Designing a minibinder against a DUF1877 protein

The target is a DUF1877 domain-containing protein from Actinomycetes, possibly a single domain of it. Its binding site spans an acidic helix, several strands, neighboring loops and a helix bearing aromatic side chains.

Target sequence: MNGNYLRVSQEELERAIDDPSGFRDDAQDLIDEQEEADLPPEQARYLSTHQAWHAIAFLLGRADFHVDVVHGEGEIAEDEDWGYGPPRYLSAERVEAAAEALAAIDFAELADGVDPSELTEADVHPLTWDEEDALEWVGHWFAPLPAFFSAAAEKGDAIILWID

The starting binder, a 67-residue minibinder: SYERAIEEIENFFRRQIRRLAALRRYYAERGLETEEGKRKFEHRKPIFLPDVAADFAHLLEKILRRL

A model of the two together, with the target as the first chain:
């Protein structure tokens, strides 16, 4: 199970809401191009947190983070399936709020005092939290999120989020 | 349709190959050539592969329901 983010204009978001399966097909070529280009987060339209998505949600939940930057907030279509359930979105206004809040996060502080066994006890995927560097690995996948969201907010973009 | 199912499978494995390459880069940057780096990567592979297998089984179940 892997976390995914796609920056979209307001027009693209409206198209995704109106025709989610058609938009998914169109977006696949863009995602392939973005992955191949391997751009810095400030320039990328696509980002993946890989398998770290659940641990990121757990850590942000401990901090009472107020924007759902892992699952998204807005519904696109409840019956649509992009892998492990429907895609969701953050509007441009929620992306701006998230970017501000993410820019204030230091991952070392977010992970401070967290025993990796807490993730295991919470059944956080993937079950790998007995490793010495488990939270350091989570931090690696978290690190591009603040810059990605800040660039999206600067452009006035929304973000589509899904798990696959 | 059959063509769509083939596209979904191809896209799935293309993405998993890139994800495995990203995992290799993570450990390479942290000294994969050292004994510690090799040990960490070898420990992570057994977790990555079962997750890929579960995700593929999930994809196939959805495809078969549509065919």
């Amino acid at each position: 199970m892997n976390g995914n983010y796609l920056r979209v204009s307001q027009e693209e978001l409206e198209r995704a809401i109106d025709d989610p399966s058609g938009f998914r097909d169109d977006a696949q070529d863009l995602i392939d191009e973005q992955e191949e280009a391997d751009l810095p987060p400030e320039q990328a339209r696509y980002l993946s947190t890989h398998q770290a998505w659940h641990a990121i949600a757990f850590l942000l939940g401990r901090a009472d983070f107020h924007v759902d930057v892992v699952h998204g907030e807005g519904e696109i279509a409840e019956d649509e399936d992009w892998g492990y359930g429907p895609p969701r979105y953050l509007s441009a206004e929620r992306v701006e709020a998230a970017a501000e809040a993410l820019a204030a996060i230091d991952f070392a502080e977010l992970a401070d005092g967290v025993d990796p066994s807490e993730l295991t006890e919470a059944d956080v995927h993937p079950l790998t939290w007995d490793e010495e560097d488990a939270l350091e690995w989570v931090g690696h996948w978290f690190a591009p999120l603040p810059a990605f969201f800040s660039a999206a907010a600067e452009k006035g973009d929304a973000i589509i989020l899904w798990i696959d | 349709s059959y063509e769509r199912a083939i596209e979904e499978i191809e896209n799935f494995f293309r993405r998993q190959i890139r994800r495995l390459a990203a995992l290799r880069r993570y450990y390479a940057e942290r000294g994969l050539e050292t004994e510690e780096g090799k040990r960490k990567f070898e420990h992570r592979k057994p977790i990555f592969l079962p997750d890929v297998a579960a995700d593929f089984a999930h994809l196939l179940e959805k495809i078969l329901r549509r065919l």

All structures and outcomes here come from computer prediction, with nothing measured in a lab.

The binder's first helix lays arginines against target Asp25, Asp32, Glu35 and Asp164. Its second helix runs from the target loop around Thr128, past target Met1, to the loop holding target Tyr84. Each design makes changes to the parent, meaning the best binder so far, and is compared with it. Changes carry forward only when a design becomes the new parent.

1. Q: How does a design with R4E and Y26F fare? A: It ranks lower than the parent. In the first helix, Glu4 gives up Arg4's salt bridge to target Asp25. Binder Phe26 still rests against target His140, but lacks the hydroxyl that bonded to the backbone of target Trp137 and no longer packs against that residue. Either change could be responsible.

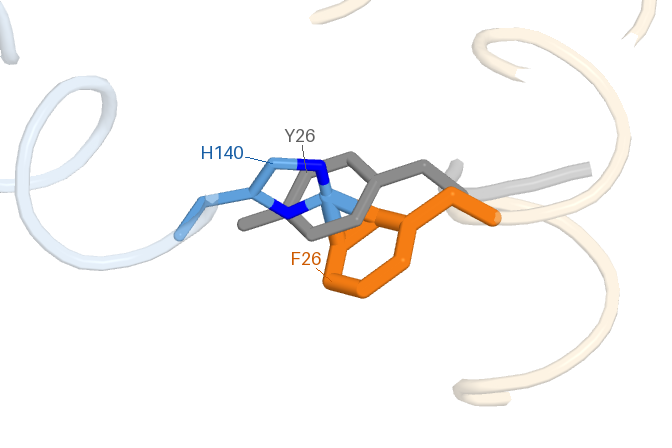
Y26F beside target His140, with the old binder laid onto the new pose, the old side chain in gray, the new in orange and the target in blue. Throughout, dashed lines are the polar contacts of just the one model drawn; the text follows the consensus of the predictions, so the two can differ.

2. Q: What do R19N and H58S do? A: Together they are predicted to impair binding. Binder Asn19 hydrogen-bonds to target Asn2 and His50 but cannot replace arginine's salt bridge to target Asp164. In the second helix, Ser58 loses histidine's contacts with target Gly83 and Tyr84, probably because it is too short. New packing elsewhere does not appear to compensate.

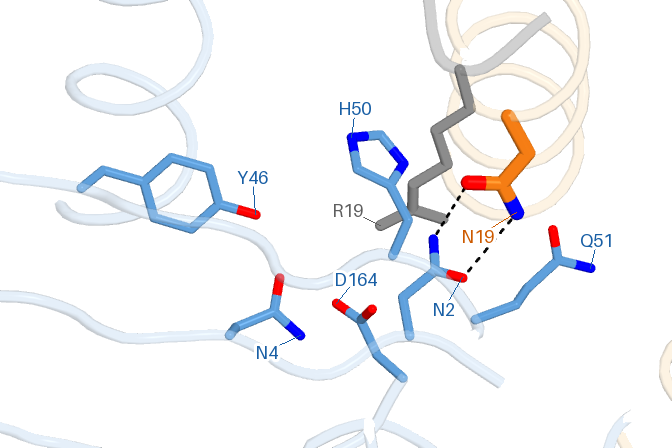
R19N among target Asn2, His50, Gln51 and Asp164.

3. Q: What about I47S with H58W? A: The pair is predicted to be harmless but brings no gain, so the parent stays. Binder Ser47 keeps contact with target Thr128 while letting go of Pro126. Binder Trp58 bonds to the backbone of target Gly83 and lies against Tyr84 as histidine did, suggesting that either ring can serve.

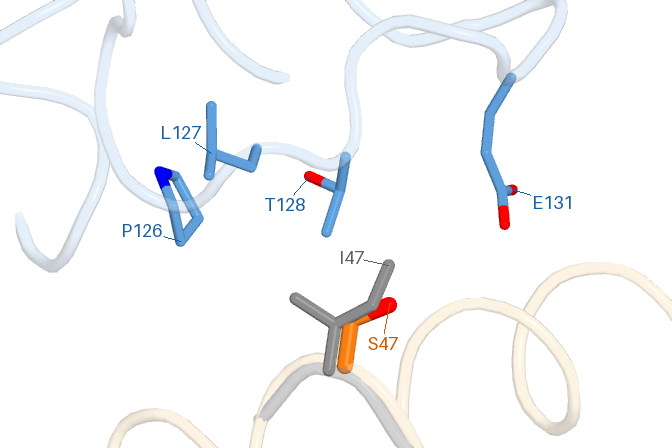
I47S near target Pro126, Leu127, Thr128 and Glu131.

4. Q: How do F48N and D55W affect the design? A: It ranks far worse. In the parent's second helix, Phe48 only grazes target Gln51, whereas Asp55 hydrogen-bonds to target Tyr84 and the backbone of Met1. The variant cannot be placed reliably, so its contacts are unknown. A bulky tryptophan may disrupt that polar spot, though F48N could also contribute.

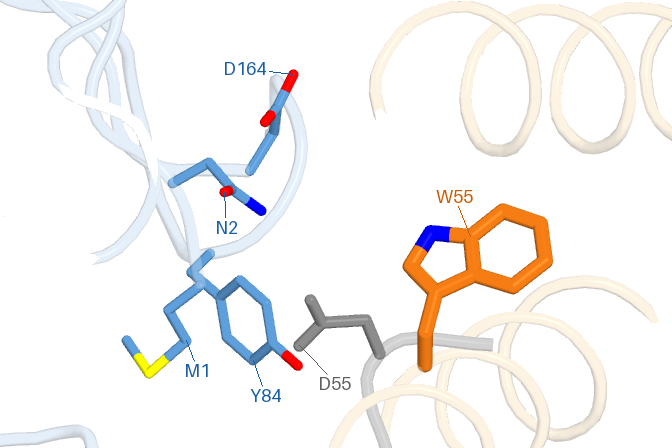
D55W near target Met1 and Tyr84, with the variant laid onto the parent's pose.

5. Q: Where does a design with R14N and R30Q rank? A: It ranks higher and becomes the parent. Binder Asn14 drops the salt bridge to target Asp32, and position 30 remains at the fringe of the interface. Binder Asp51 gains packing against target Gln51, but the contacts do not clearly explain the improvement, and neither change can be credited alone.

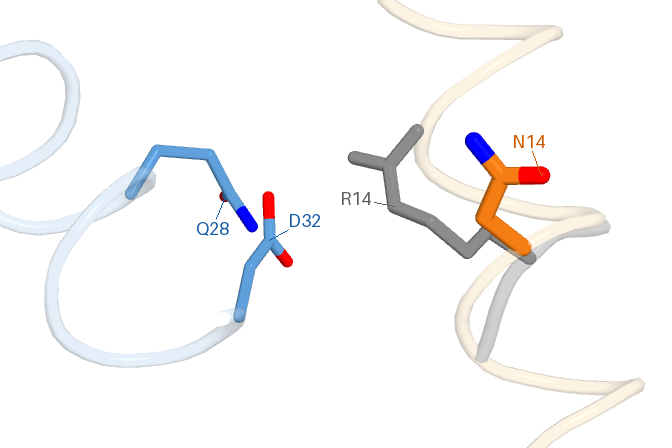
R14N beside target Gln28 and Asp32.

6. Q: What does P46G do? A: It is predicted to be helpful, and this design becomes the parent. Neither residue keeps up a contact with the target, although binder Arg19 gains a hydrogen bond to target Asn4. Proline strains helices, so removing it may let the second helix settle more favorably.

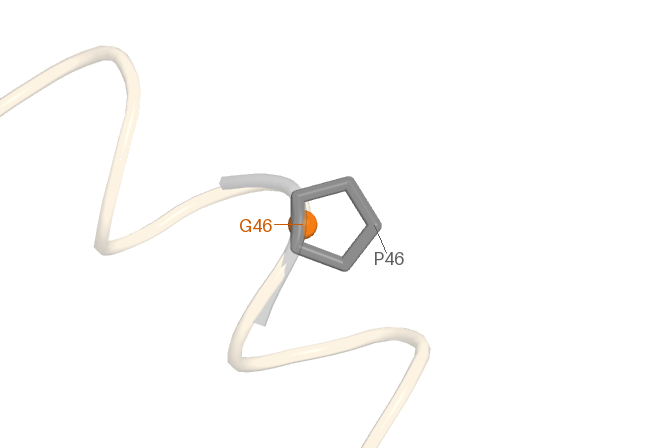
P46G, with no target residue near enough to draw.

7. Q: What follows from R19A and H43G? A: The design comes out behind in the prediction. Binder Ala19 merely brushes target His50, where arginine also reached target Asn2, Asn4 and Asp164. Binder Gly43 loses histidine's hydrogen bond and packing with target Glu131. Both changes remove polar contacts, and their costs cannot be separated.

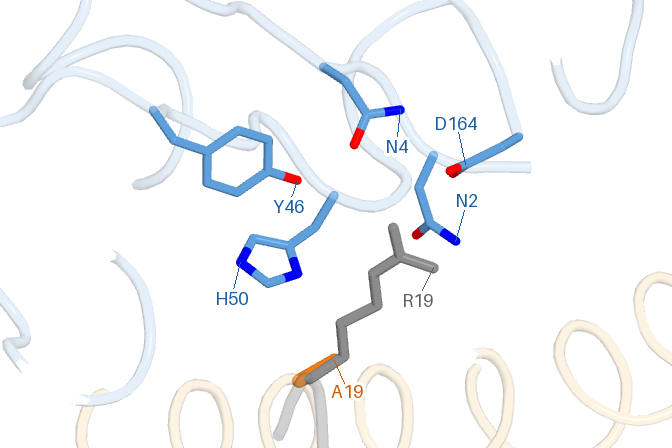
R19A among target Asn2, Asn4, His50 and Asp164.

8. Q: How does R15T compare with the parent? A: It ranks about level and is not kept. Binder Arg15 hydrogen-bonds to target Asn4 and Tyr46 and pairs with Asp164, while Thr15 only skims target Gln28. Those bonds seem dispensable, or their loss may be offset by new contacts between binder Arg44 and target Thr128.

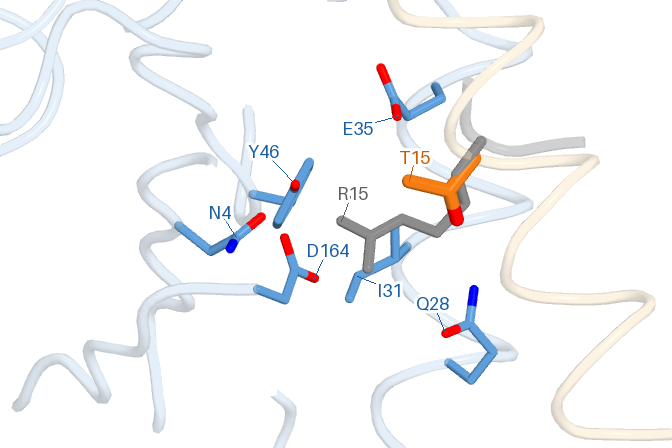
R15T near target Asn4, Gln28, Tyr46 and Asp164.

9. Q: What is the effect of R15F with H58W? A: The pair is predicted to be very harmful. No dependable pose emerges to show what replaces the parent's contacts around target Asp164 and Tyr84. Since H58W is tolerated in design 3 and R15T in design 8, a bulky nonpolar ring in the polar surroundings of binder position 15 is the likelier cause, though it is not tested alone.

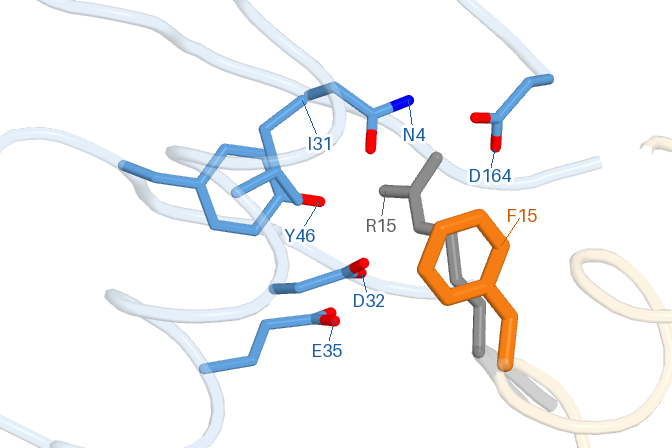
R15F near target Asn4, Glu35, Tyr46 and Asp164, with the variant laid onto the parent's pose.

10. Q: How do R18H and R44I fare? A: The design ranks worse. Binder Arg18 forms salt bridges with target Asp32, Glu35 and Glu36, whereas the shorter, mostly neutral histidine only leans on Glu35. Binder Ile44 preserves packing against target Trp137, though binder Tyr26 loses it. The missing charge beside the acidic helix is a plausible cause.

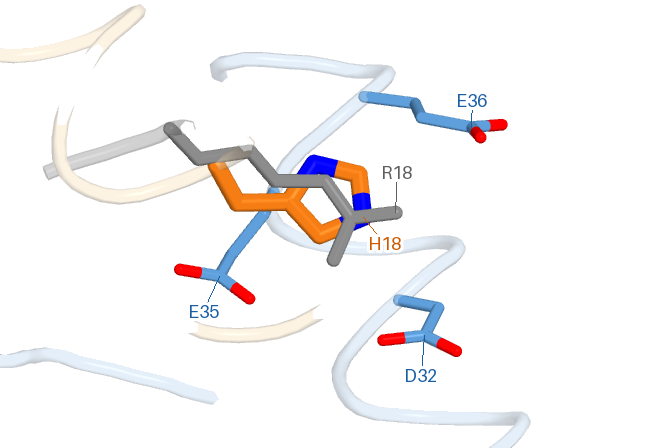
R18H facing target Asp32, Glu35 and Glu36.

11. Q: What happens with A22I and A54L? A: They are predicted to be harmless, with no advantage, and are left behind. Binder Ile22 fits against target His50 and Trp141, which alanine hardly reaches, while binder Leu54 stays marginal to target Tyr84. Binder Tyr26 and Asp51 lose some contacts, perhaps canceling the added packing.

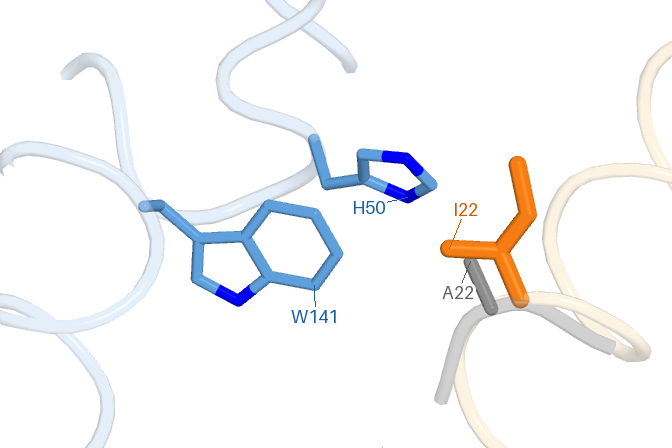
A22I beside target His50 and Trp141.

12. Q: Where do R18Y and I47H leave the design? A: It ranks lower. Binder Tyr18 touches target Glu35 but forms none of arginine's salt bridges. Binder His47 trades packing against target Pro126 for a hydrogen bond to Glu131. As in design 10, the result suggests that binder position 18 needs a positive charge, although a second change again clouds the comparison.

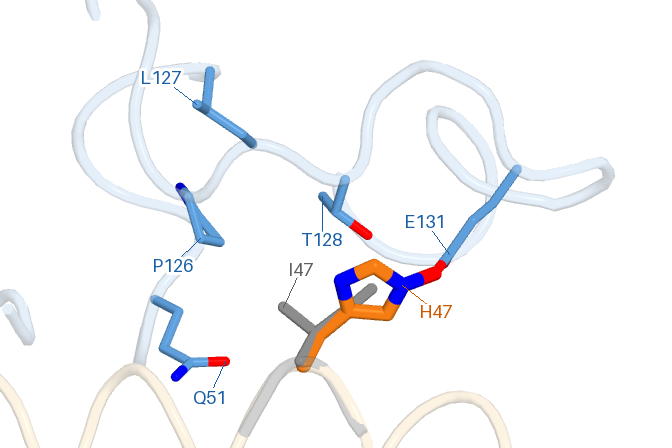
I47H near target Pro126, Thr128 and Glu131.

13. Q: What do R19T and K40Y do? A: They are predicted to impair binding. Binder Thr19 hydrogen-bonds to target His50 but loses target Asn2, Asn4 and Asp164, and binder Arg15 also sheds hydrogen bonds. Binder Tyr40 lies against target Asp133, which lysine only grazes in the parent. With designs 2 and 7, this points to the value of arginine's reach and charge at position 19.

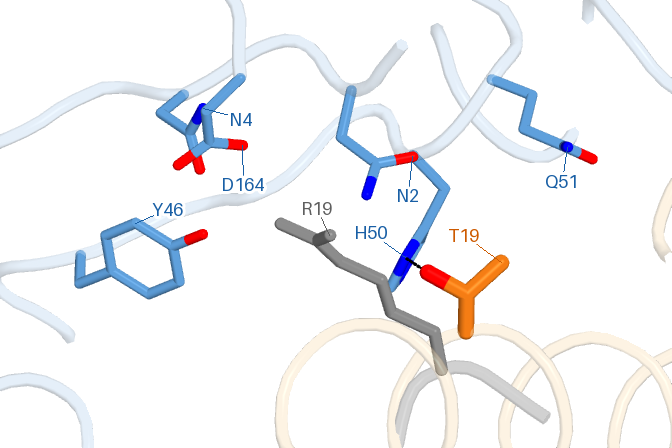
R19T among target Asn2, Asn4, His50 and Asp164.

14. Q: How does a design with Q30R and H43Y fare? A: It comes out ahead in the prediction and becomes the parent. Binder Tyr43 still packs against target Glu131 but exchanges histidine's hydrogen bond there for bonds to target Thr128 and Asp130. The restored binder Arg30 scarcely meets target His140. Tyrosine's longer reach into the loop is the likelier explanation, but neither change is isolated.

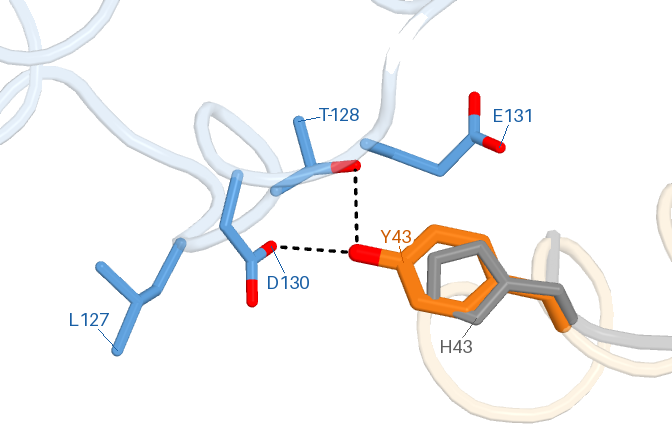
H43Y beside target Thr128, Asp130 and Glu131.

15. Q: What is the effect of Y43F with K62Q? A: The pair is predicted to be harmful. Lacking a hydroxyl, binder Phe43 stays against target Glu131 but loses the bonds to Thr128 and Asp130. Binder Gln62 hydrogen-bonds to target Asp81 and the Gly83 backbone, without lysine's salt bridge to Asp81. Either loss may matter.

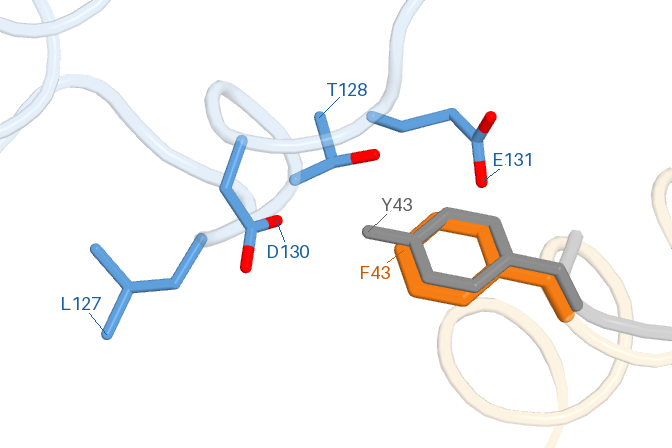
Y43F beside target Thr128, Asp130 and Glu131.

16. Q: What about Y26F with K62Q? A: This design ranks worse. Binder Phe26 sits against target Trp137 and His140 just as tyrosine does, while binder Gln62 again forfeits the salt bridge to target Asp81. That loss, shared with design 15, is the more visible explanation, though Y26F may contribute.

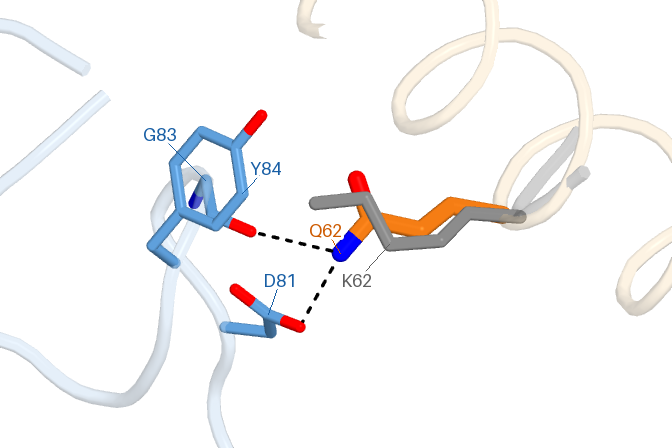
K62Q near target Asp81, Gly83 and Tyr84.

The best binder overall is design 14, which ranks far higher than the start and has a confidently predicted interface. It carries R14N, H43Y and P46G, with position 30 back to arginine.

Final sequence: SYERAIEEIENFFNRQIRRLAALRRYYAERGLETEEGKRKFEYRKGIFLPDVAADFAHLLEKILRRL

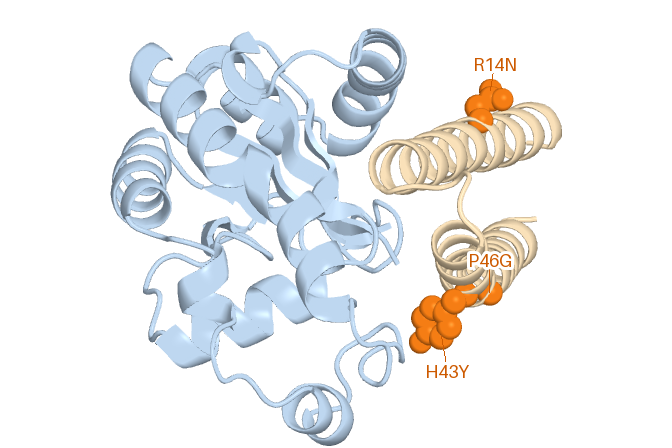
The final complex, with the target in pale blue, the binder in pale orange and side chains that differ from the start as orange spheres.

Against this target, the predictions favor long, positive side chains aimed at acidic residues: binder Arg18 at target Asp32, Glu35 and Glu36, binder Arg19 at target Asp164, binder Lys62 at target Asp81, and possibly binder Arg4 at target Asp25. Not every salt bridge is needed, since the binder tolerates Asn14 and Thr15.

They also favor rings that can both pack and hydrogen-bond: tyrosine at binder position 43 for the target's Thr128 loop, histidine or tryptophan at 58 for target Gly83 and Tyr84, and probably tyrosine at 26 for target Trp137 and His140. In the binder's second helix, small, polar Asp55 appears to suit the spot by target Met1, and glycine is preferred to proline at 46.

The predictions argue against bulky aromatics at binder positions 15 and 55, against removing the charge at 18, 19 or 62, and against stripping the hydroxyl from binder Tyr43. Most of these preferences are inferred from paired changes, so each is less certain than the outcome of the design it comes from.